The starting design was a 120-residue nanobody against the UPF0179 protein Mpal_0949 of Methanosphaerula palustris, and the model could not place it on that target with confidence. All structures and changes in binding described here came from computation, not experiment.

Target sequence: MAEIKSKVTLIGAMLARPGLEFIYEGELPACEQCKVRKACNNLKVGRKYRVLSIRATVHGCSVHLNGACAVEIVESPMVGLIKADLAIANSRILPDLSCTQSECKSYPLCHPDGVVSGERYMVSEVLGNAPDHCDKGRSLKLVELLPI

Starting nanobody: DVQLVESGGGLVQAGGSLRLSCAASGFYFFLEYMYWGRQAPGKGREWVSGIRGYRDRTAYASSVKGRFTISRDNAKNTLYLQMNNLKPEDTALYYCARAIHTYYLTIDYWGQGTQVTVSS

A model of the two together, with the target as the first chain:
Amino acid sequence: MAEIKSKVTLIGAMLARPGLEFIYEGELPACEQCKVRKACNNLKVGRKYRVLSIRATVHGCSVHLNGACAVEIVESPMVGLIKADLAIANSRILPDLSCTQSECKSYPLCHPDGVVSGERYMVSEVLGNAPDHCDKGRSLKLVELLPI
Amino acid sequence: DVQLVESGGGLVQAGGSLRLSCAASGFYFFLEYMYWGRQAPGKGREWVSGIRGYRDRTAYASSVKGRFTISRDNAKNTLYLQMNNLKPEDTALYYCARAIHTYYLTIDYWGQGTQVTVSS
Repeated sequence: MAEIKSKVTLIGAMLARPGLEFIYEGELPACEQCKVRKACNNLKVGRKYRVLSIRATVHGCSVHLNGACAVEIVESPMVGLIKADLAIANSRILPDLSCTQSECKSYPLCHPDGVVSGERYMVSEVLGNAPDHCDKGRSLKLVELLPI
Repeated sequence: DVQLVESGGGLVQAGGSLRLSCAASGFYFFLEYMYWGRQAPGKGREWVSGIRGYRDRTAYASSVKGRFTISRDNAKNTLYLQMNNLKPEDTALYYCARAIHTYYLTIDYWGQGTQVTVSS
């Protein structure tokens, strides 16, 4: 099957690296006057994307350092830790973001970029055991999550 | 603080091989997108190869694809670049890098680099 959801967008040239992932953060007020505004801002705010390839075109931009570059991208899953008993491929879950142990080694995985409190996600794949021990003693698994 | 230390460079004849290593510390290496770049004398920096922190999804510049292999060992916080069938145009200072970014701001951290020189 061909890749689903792939598209072309303009992103900051500093982000235009094959394999690099980013979260689209929406436009800034300076984008309102930009002639390529629609080509840069054709993504969903808060969603994660991965750069597949770089087209060589560089456009001037007042917000992106070194301009904007056309890239082919695809939506990418978030990676995070959830309770082991919820880590079932193709199930729908409500991630628990309530842990406040901000200095825990696992904190970035317990609060993965792009996962919003109160929203449901599909477990698209179970990746395996947590890489570090949970400071709260929880049994956690590393998973890929997709927005529903 | 972020610290990246490259090693494994040297002088090699065309057609030869080298393996570069990058020891990383000061950040959560496991999930970080890491890359190798190079800078030839009198030229700008060129992205060579990148790798995601899990599932080892890799990408390569067209000039090195099929000859270079990026890899990582997350247990050792080490990034590697295996370089085969080296050509004189591969001569450059090679550095590993980590980018800290938001959608609108990117700050790259680079090591000091390791010199690779390929003789004819």

Residues are numbered sequentially along each chain, not by an antibody scheme, and belong to the nanobody unless marked as the target's.

The first variant, Y104->L in CDR3, slightly reduced predicted binding. It exchanged an aromatic ring and its hydroxyl for a smaller aliphatic side chain, but neither design had a reliable pose from which to explain the difference.

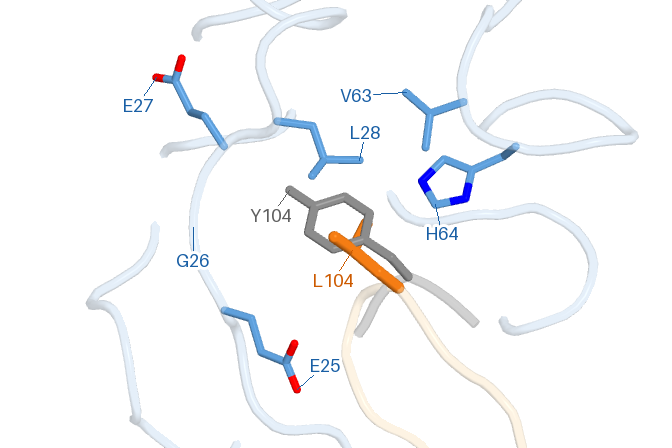
Y104->L near target E25, L28, V63 and H64, with the old side chain gray, the new one orange and target residues blue. Each close-up shows one of several predicted models, with close polar atoms joined by dashes; the text follows the consensus of the predictions, so the two can differ.

Combining Y28->F and Y35->D in CDR1 with R55->Y in CDR2 was predicted to be deleterious. The placement remained uncertain, and the effects of the three mutations could not be separated. The starting design was retained.

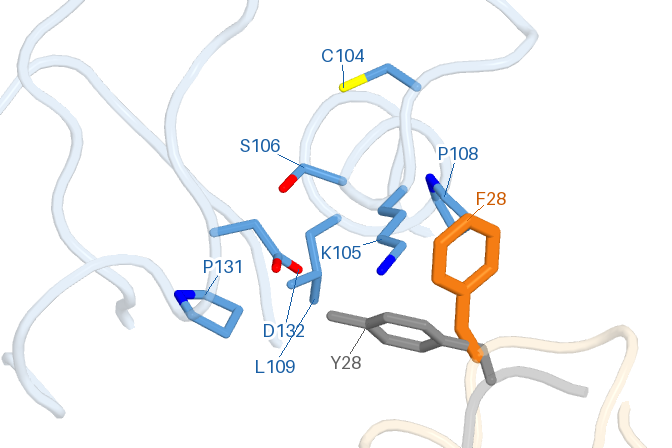
Y28->F, shown with target K105, P108, L109 and D132.

With R57->D in CDR2, predicted binding improved greatly. The nanobody now had a well-defined pose, in which D57 formed a salt bridge with target R50. An arginine in the same place would have set two positive charges side by side, so the reversal probably replaced repulsion with attraction. This became the best design so far.

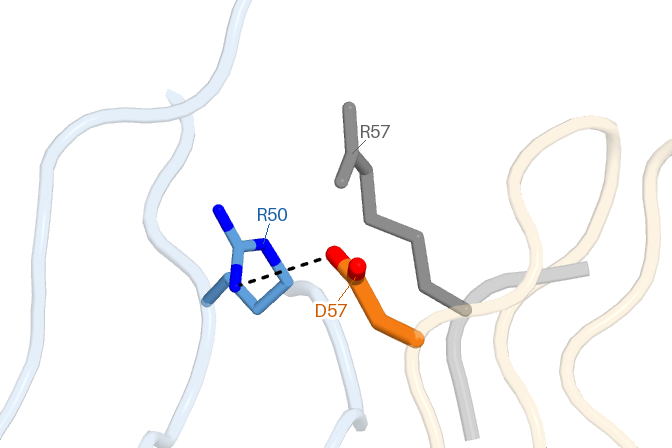
R57->D beside target R50.

The next variant joined Y33->I in CDR1 to Y103->N and Y104->F in CDR3, and the modelled interface deteriorated. Y33 had hydrogen-bonded to the backbone of target P18 and lain against target G19 and L20, whereas isoleucine met target E21. N103 made hydrogen bonds to the target backbone but lost the tyrosine's contacts with target L15 and H64. F104, lacking a hydroxyl, no longer bonded to the backbone of target G26. Contacts shifted elsewhere too, so no single mutation could be blamed.

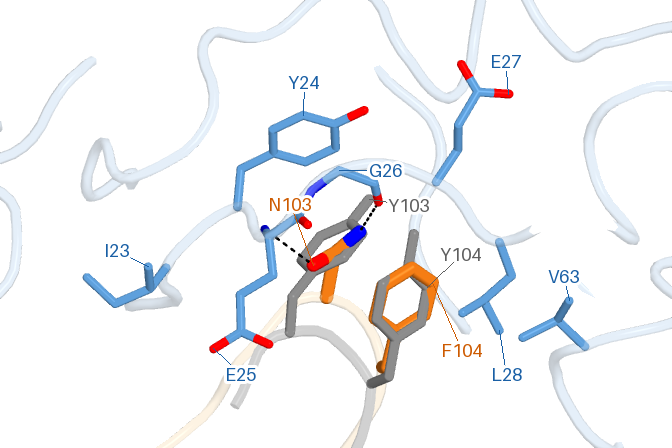
Y103->N and Y104->F, with target I23 through L28 and V63.

Y103->L alone made the nanobody far less likely to bind, by the model. The tyrosine had nestled among target L15, F22, Y24, E25 and H64, and with leucine there was no longer a dependable pose. Hydrophobicity was apparently not enough at this aromatic-rich site, which may suit a long, flat side chain better than a short, branched one.

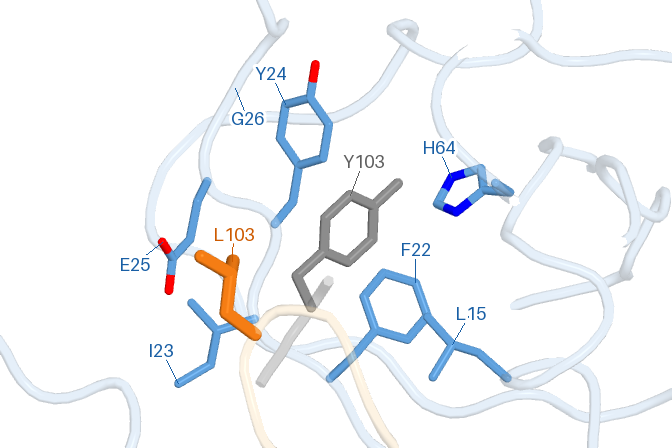
Y103->L among target L15, F22, Y24, E25 and H64.

At the neighbouring position, Y104->W was predicted to be neutral. Tryptophan preserved the packing against target L28, V63 and H64, and hydrogen-bonded to target E25 where tyrosine had bonded to the backbone of target G26. Either ring seemed able to cover this patch while donating a hydrogen bond. Y104 stayed.

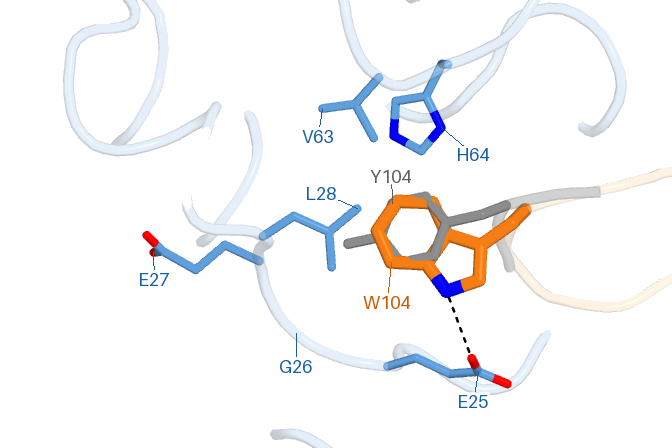
Y104->W, with target E25, G26, L28, V63 and H64.

When Y28->I, A59->T and Y103->L were made together, predicted binding fell sharply. Y28 had touched target K105 and L109 and hydrogen-bonded to target D132, while A59 in CDR2 had rested on target P18. The variant could not be placed reliably. Because Y103->L had done the same alone, the result said little about the other two mutations.

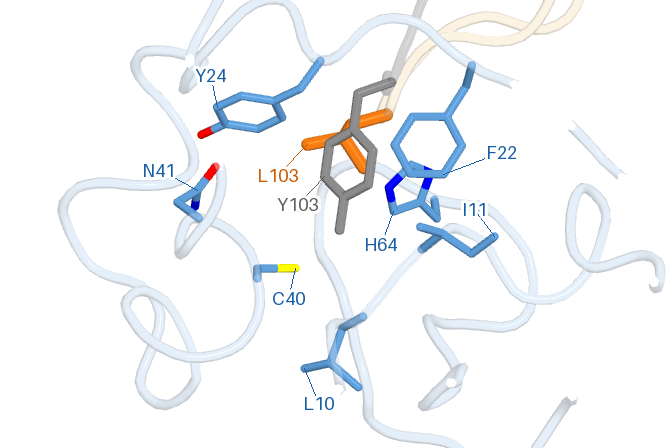
Y103->L, with the old binder laid onto the new pose, near target L10, I11, F22, Y24, C40 and H64.

R55->N in CDR2 was predicted to be mildly deleterious. The arginine had formed salt bridges with target E125 and E144, whereas the shorter, neutral asparagine found no consistent partner. The bond between Y28 and target D132 also disappeared, although L31 gained contact with target V79. The small penalty suggested that these salt bridges contributed only modestly, as is common on protein surfaces.

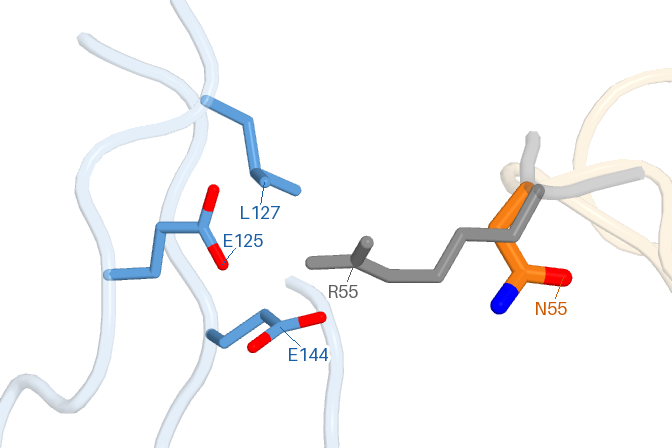
R55->N near target E125, L127 and E144.

In the same loop, G53->N improved the modelled interface. Glycine had made no lasting contact, and asparagine only grazed target E21. Meanwhile Y33 settled against target R17, and Y35 lost its hydrogen bond to that residue. These small shifts did not clearly explain the gain, though a polar side chain may have suited the nearby glutamate. N53 joined D57 in the best design so far.

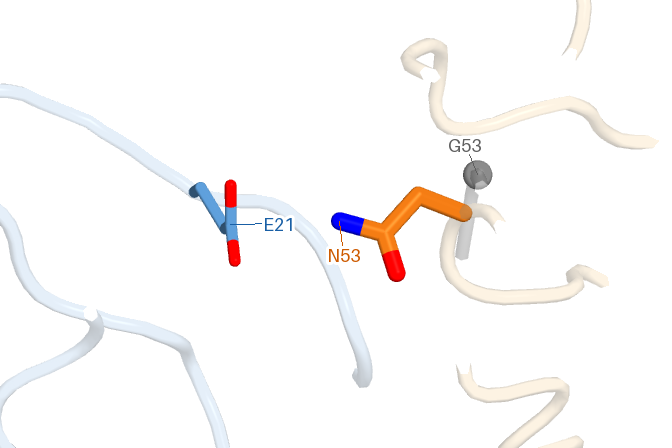
G53->N beside target E21.

After L31->M in CDR1, predicted binding was reduced. Leucine had spanned target V79 and L109, but methionine kept only the latter contact. New contacts from F30 and Y35 did not make up the difference. The branched leucine probably fitted this hydrophobic patch better than the more flexible methionine.

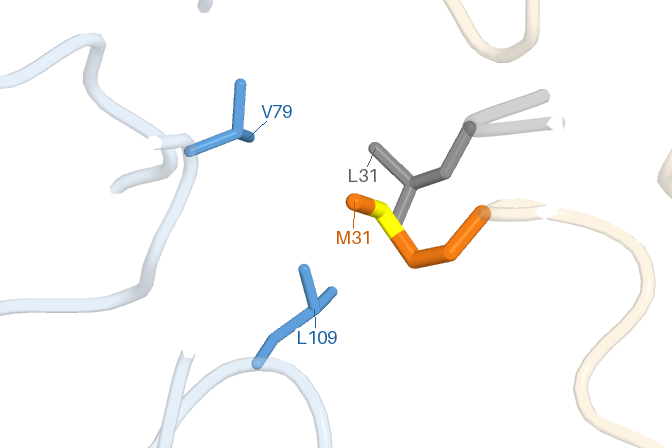
L31->M, with target V79 and L109.

The variant carrying Y54->W in CDR2 was much less likely to bind, by the model. Tryptophan retained the tyrosine's contact with target V79 and a hydrogen bond to target E144, but lost target L127. Y33 also left target R17, while Y28 gained contacts. The bulkier ring may have shifted the way the nanobody sat, but the contacts alone did not account for so large a drop.

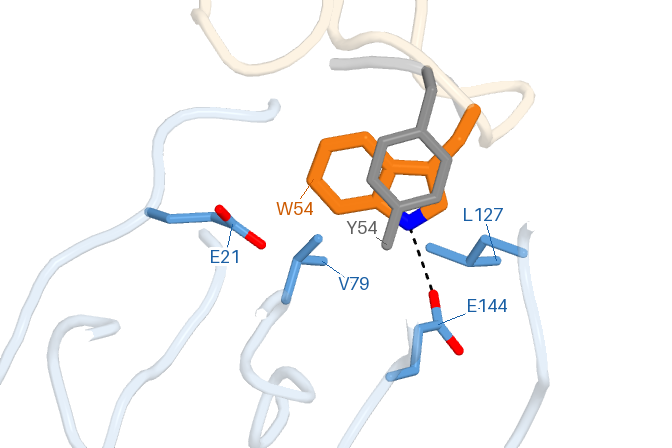
Y54->W among target E21, V79, L127 and E144.

Three CDR3 mutations, A99->V, H101->A and T106->A, together improved predicted binding. Valine pressed against target R17 and L20, which alanine had scarcely reached. A101 gave up the histidine's packing with target L15 and L20 and its hydrogen bond to the backbone of target E21, and Y103 also lost touch with target L15. A106 lay against target M14, as threonine had. Better filling at position 99 was a plausible cause, but no variant isolated it. All three mutations were carried forward.

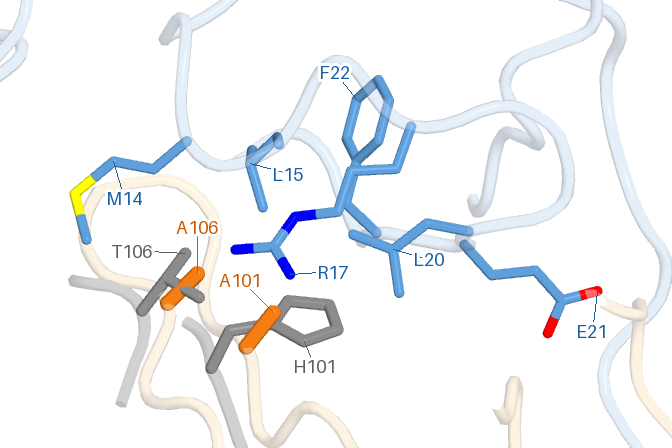
H101->A and T106->A, with target M14, L15, R17, L20 and E21.

On this new background, Y103->L was predicted to be strongly deleterious. This time the pose was interpretable: leucine still reached target F22 and Y24, but not target E25 and H64. Added contacts from W47 and L105 did not compensate, which supported the idea that the tyrosine mattered because it spanned the whole site.

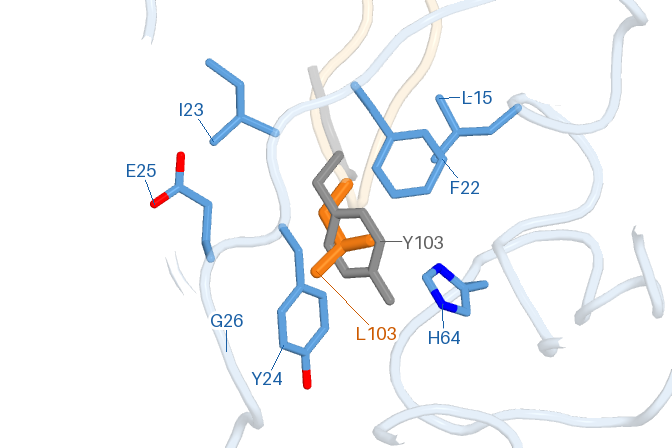
Y103->L, shown with target F22, Y24, E25 and H64.

T102->S left predicted binding essentially unchanged. Both side chains merely brushed target L15 and E25, so the threonine's extra methyl group seemed to contribute little. Elsewhere, Y28 gained packing with target D132, and N53 lost a hydrogen bond it had by then formed with target E21. T102 was kept.

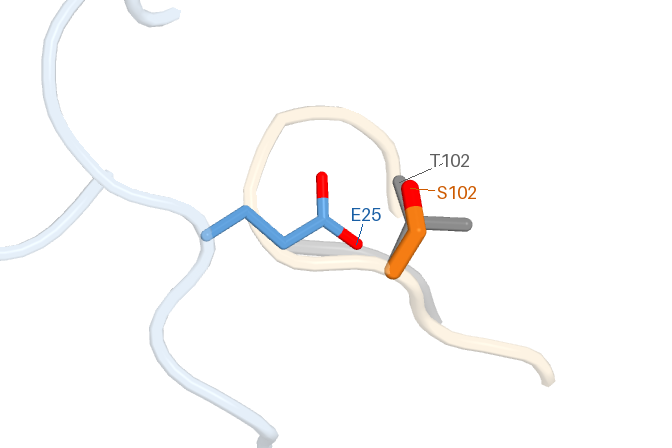
T102->S beside target E25.

With N53->R, the modelled interface neither improved nor deteriorated appreciably. The hydrogen bond to target E21 became a salt bridge, but the arginine also came close to the positively charged target K48, and Y28 lost contacts with target L109 and D132. The gains and costs may have cancelled. N53 remained in place.

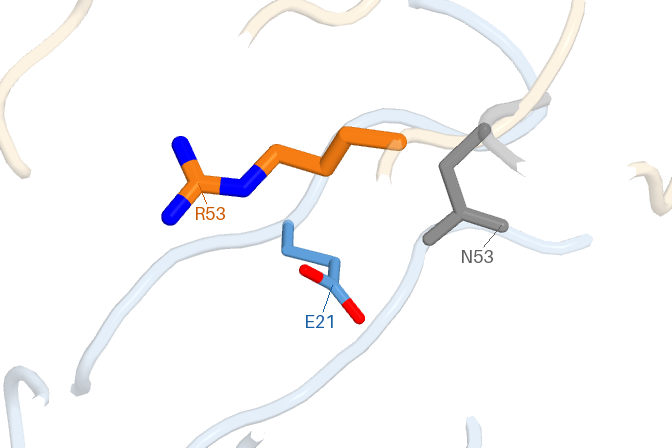
N53->R beside target E21.

In CDR1, Y28->L was predicted to be neutral. The tyrosine had hydrogen-bonded to target D132 and the backbone of target K105 while lying against target L109 and P131. Leucine offered only nonpolar contact with target P108 and L109. That this sufficed suggested that the hydrogen bonds brought little net benefit, perhaps because water could satisfy the same groups. The best design so far kept Y28.

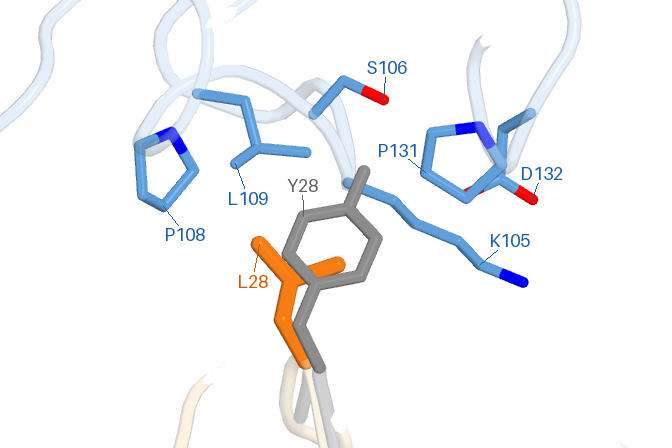
Y28->L among target K105, P108, L109, P131 and D132.

R52->G in CDR2 slightly improved predicted binding. The arginine had lain against target R50, a like charge, whereas glycine made only a glancing contact with target G19. Relief of that repulsion probably helped, while the loss of packing and of the salt bridge from R55 to target E125 may have limited the gain. The mutation was kept.

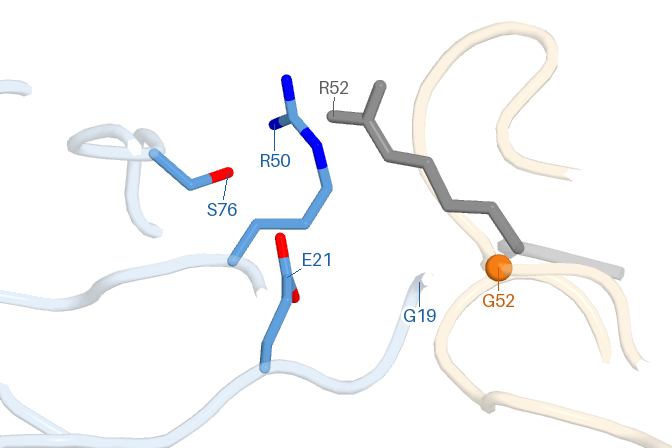
R52->G, with target G19, E21, R50 and S76.

This variant was the best overall, carrying R52->G, G53->N, R57->D, A99->V, H101->A and T106->A. It had a confidently modelled interface and was predicted to be far more likely to bind than the starting design.

Final nanobody: DVQLVESGGGLVQAGGSLRLSCAASGFYFFLEYMYWGRQAPGKGREWVSGIGNYRDDTAYASSVKGRFTISRDNAKNTLYLQMNNLKPEDTALYYCARVIATYYLAIDYWGQGTQVTVSS

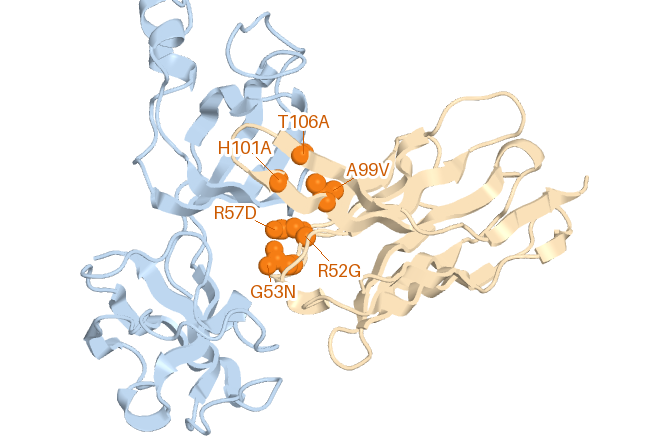
The whole final complex, with the target pale blue, the nanobody pale orange and side chains that differ from the start as orange spheres.

The predictions favored a binder that complemented the positive charge of target R50. Aspartate at position 57 gave the largest gain, and arginine at either 57 or 52 was best avoided. Nearby, position 53 did better with asparagine than with glycine, and arginine served about as well as asparagine opposite target E21.

In CDR3, the model preferred tyrosine at 103 across target F22, Y24, E25 and H64, and an aromatic hydrogen-bond donor, tyrosine or tryptophan, at 104 against target L28, V63 and H64. Valine at 99 with alanines at 101 and 106 was favored as a set along target M14, R17 and L20. Elsewhere, leucine at 31 suited target V79 and L109, and tyrosine was preferred at 54. F30, Y33, L105 and a salt bridge from D108 to target R17 also belonged to the final interface, although none was tested alone.

Position 28 tolerated leucine and position 102 tolerated serine. The substitutions to avoid included several that looked conservative: leucine for Y103, tryptophan for Y54 and methionine for L31 all kept a hydrophobic side chain but changed its shape, and each reduced predicted binding.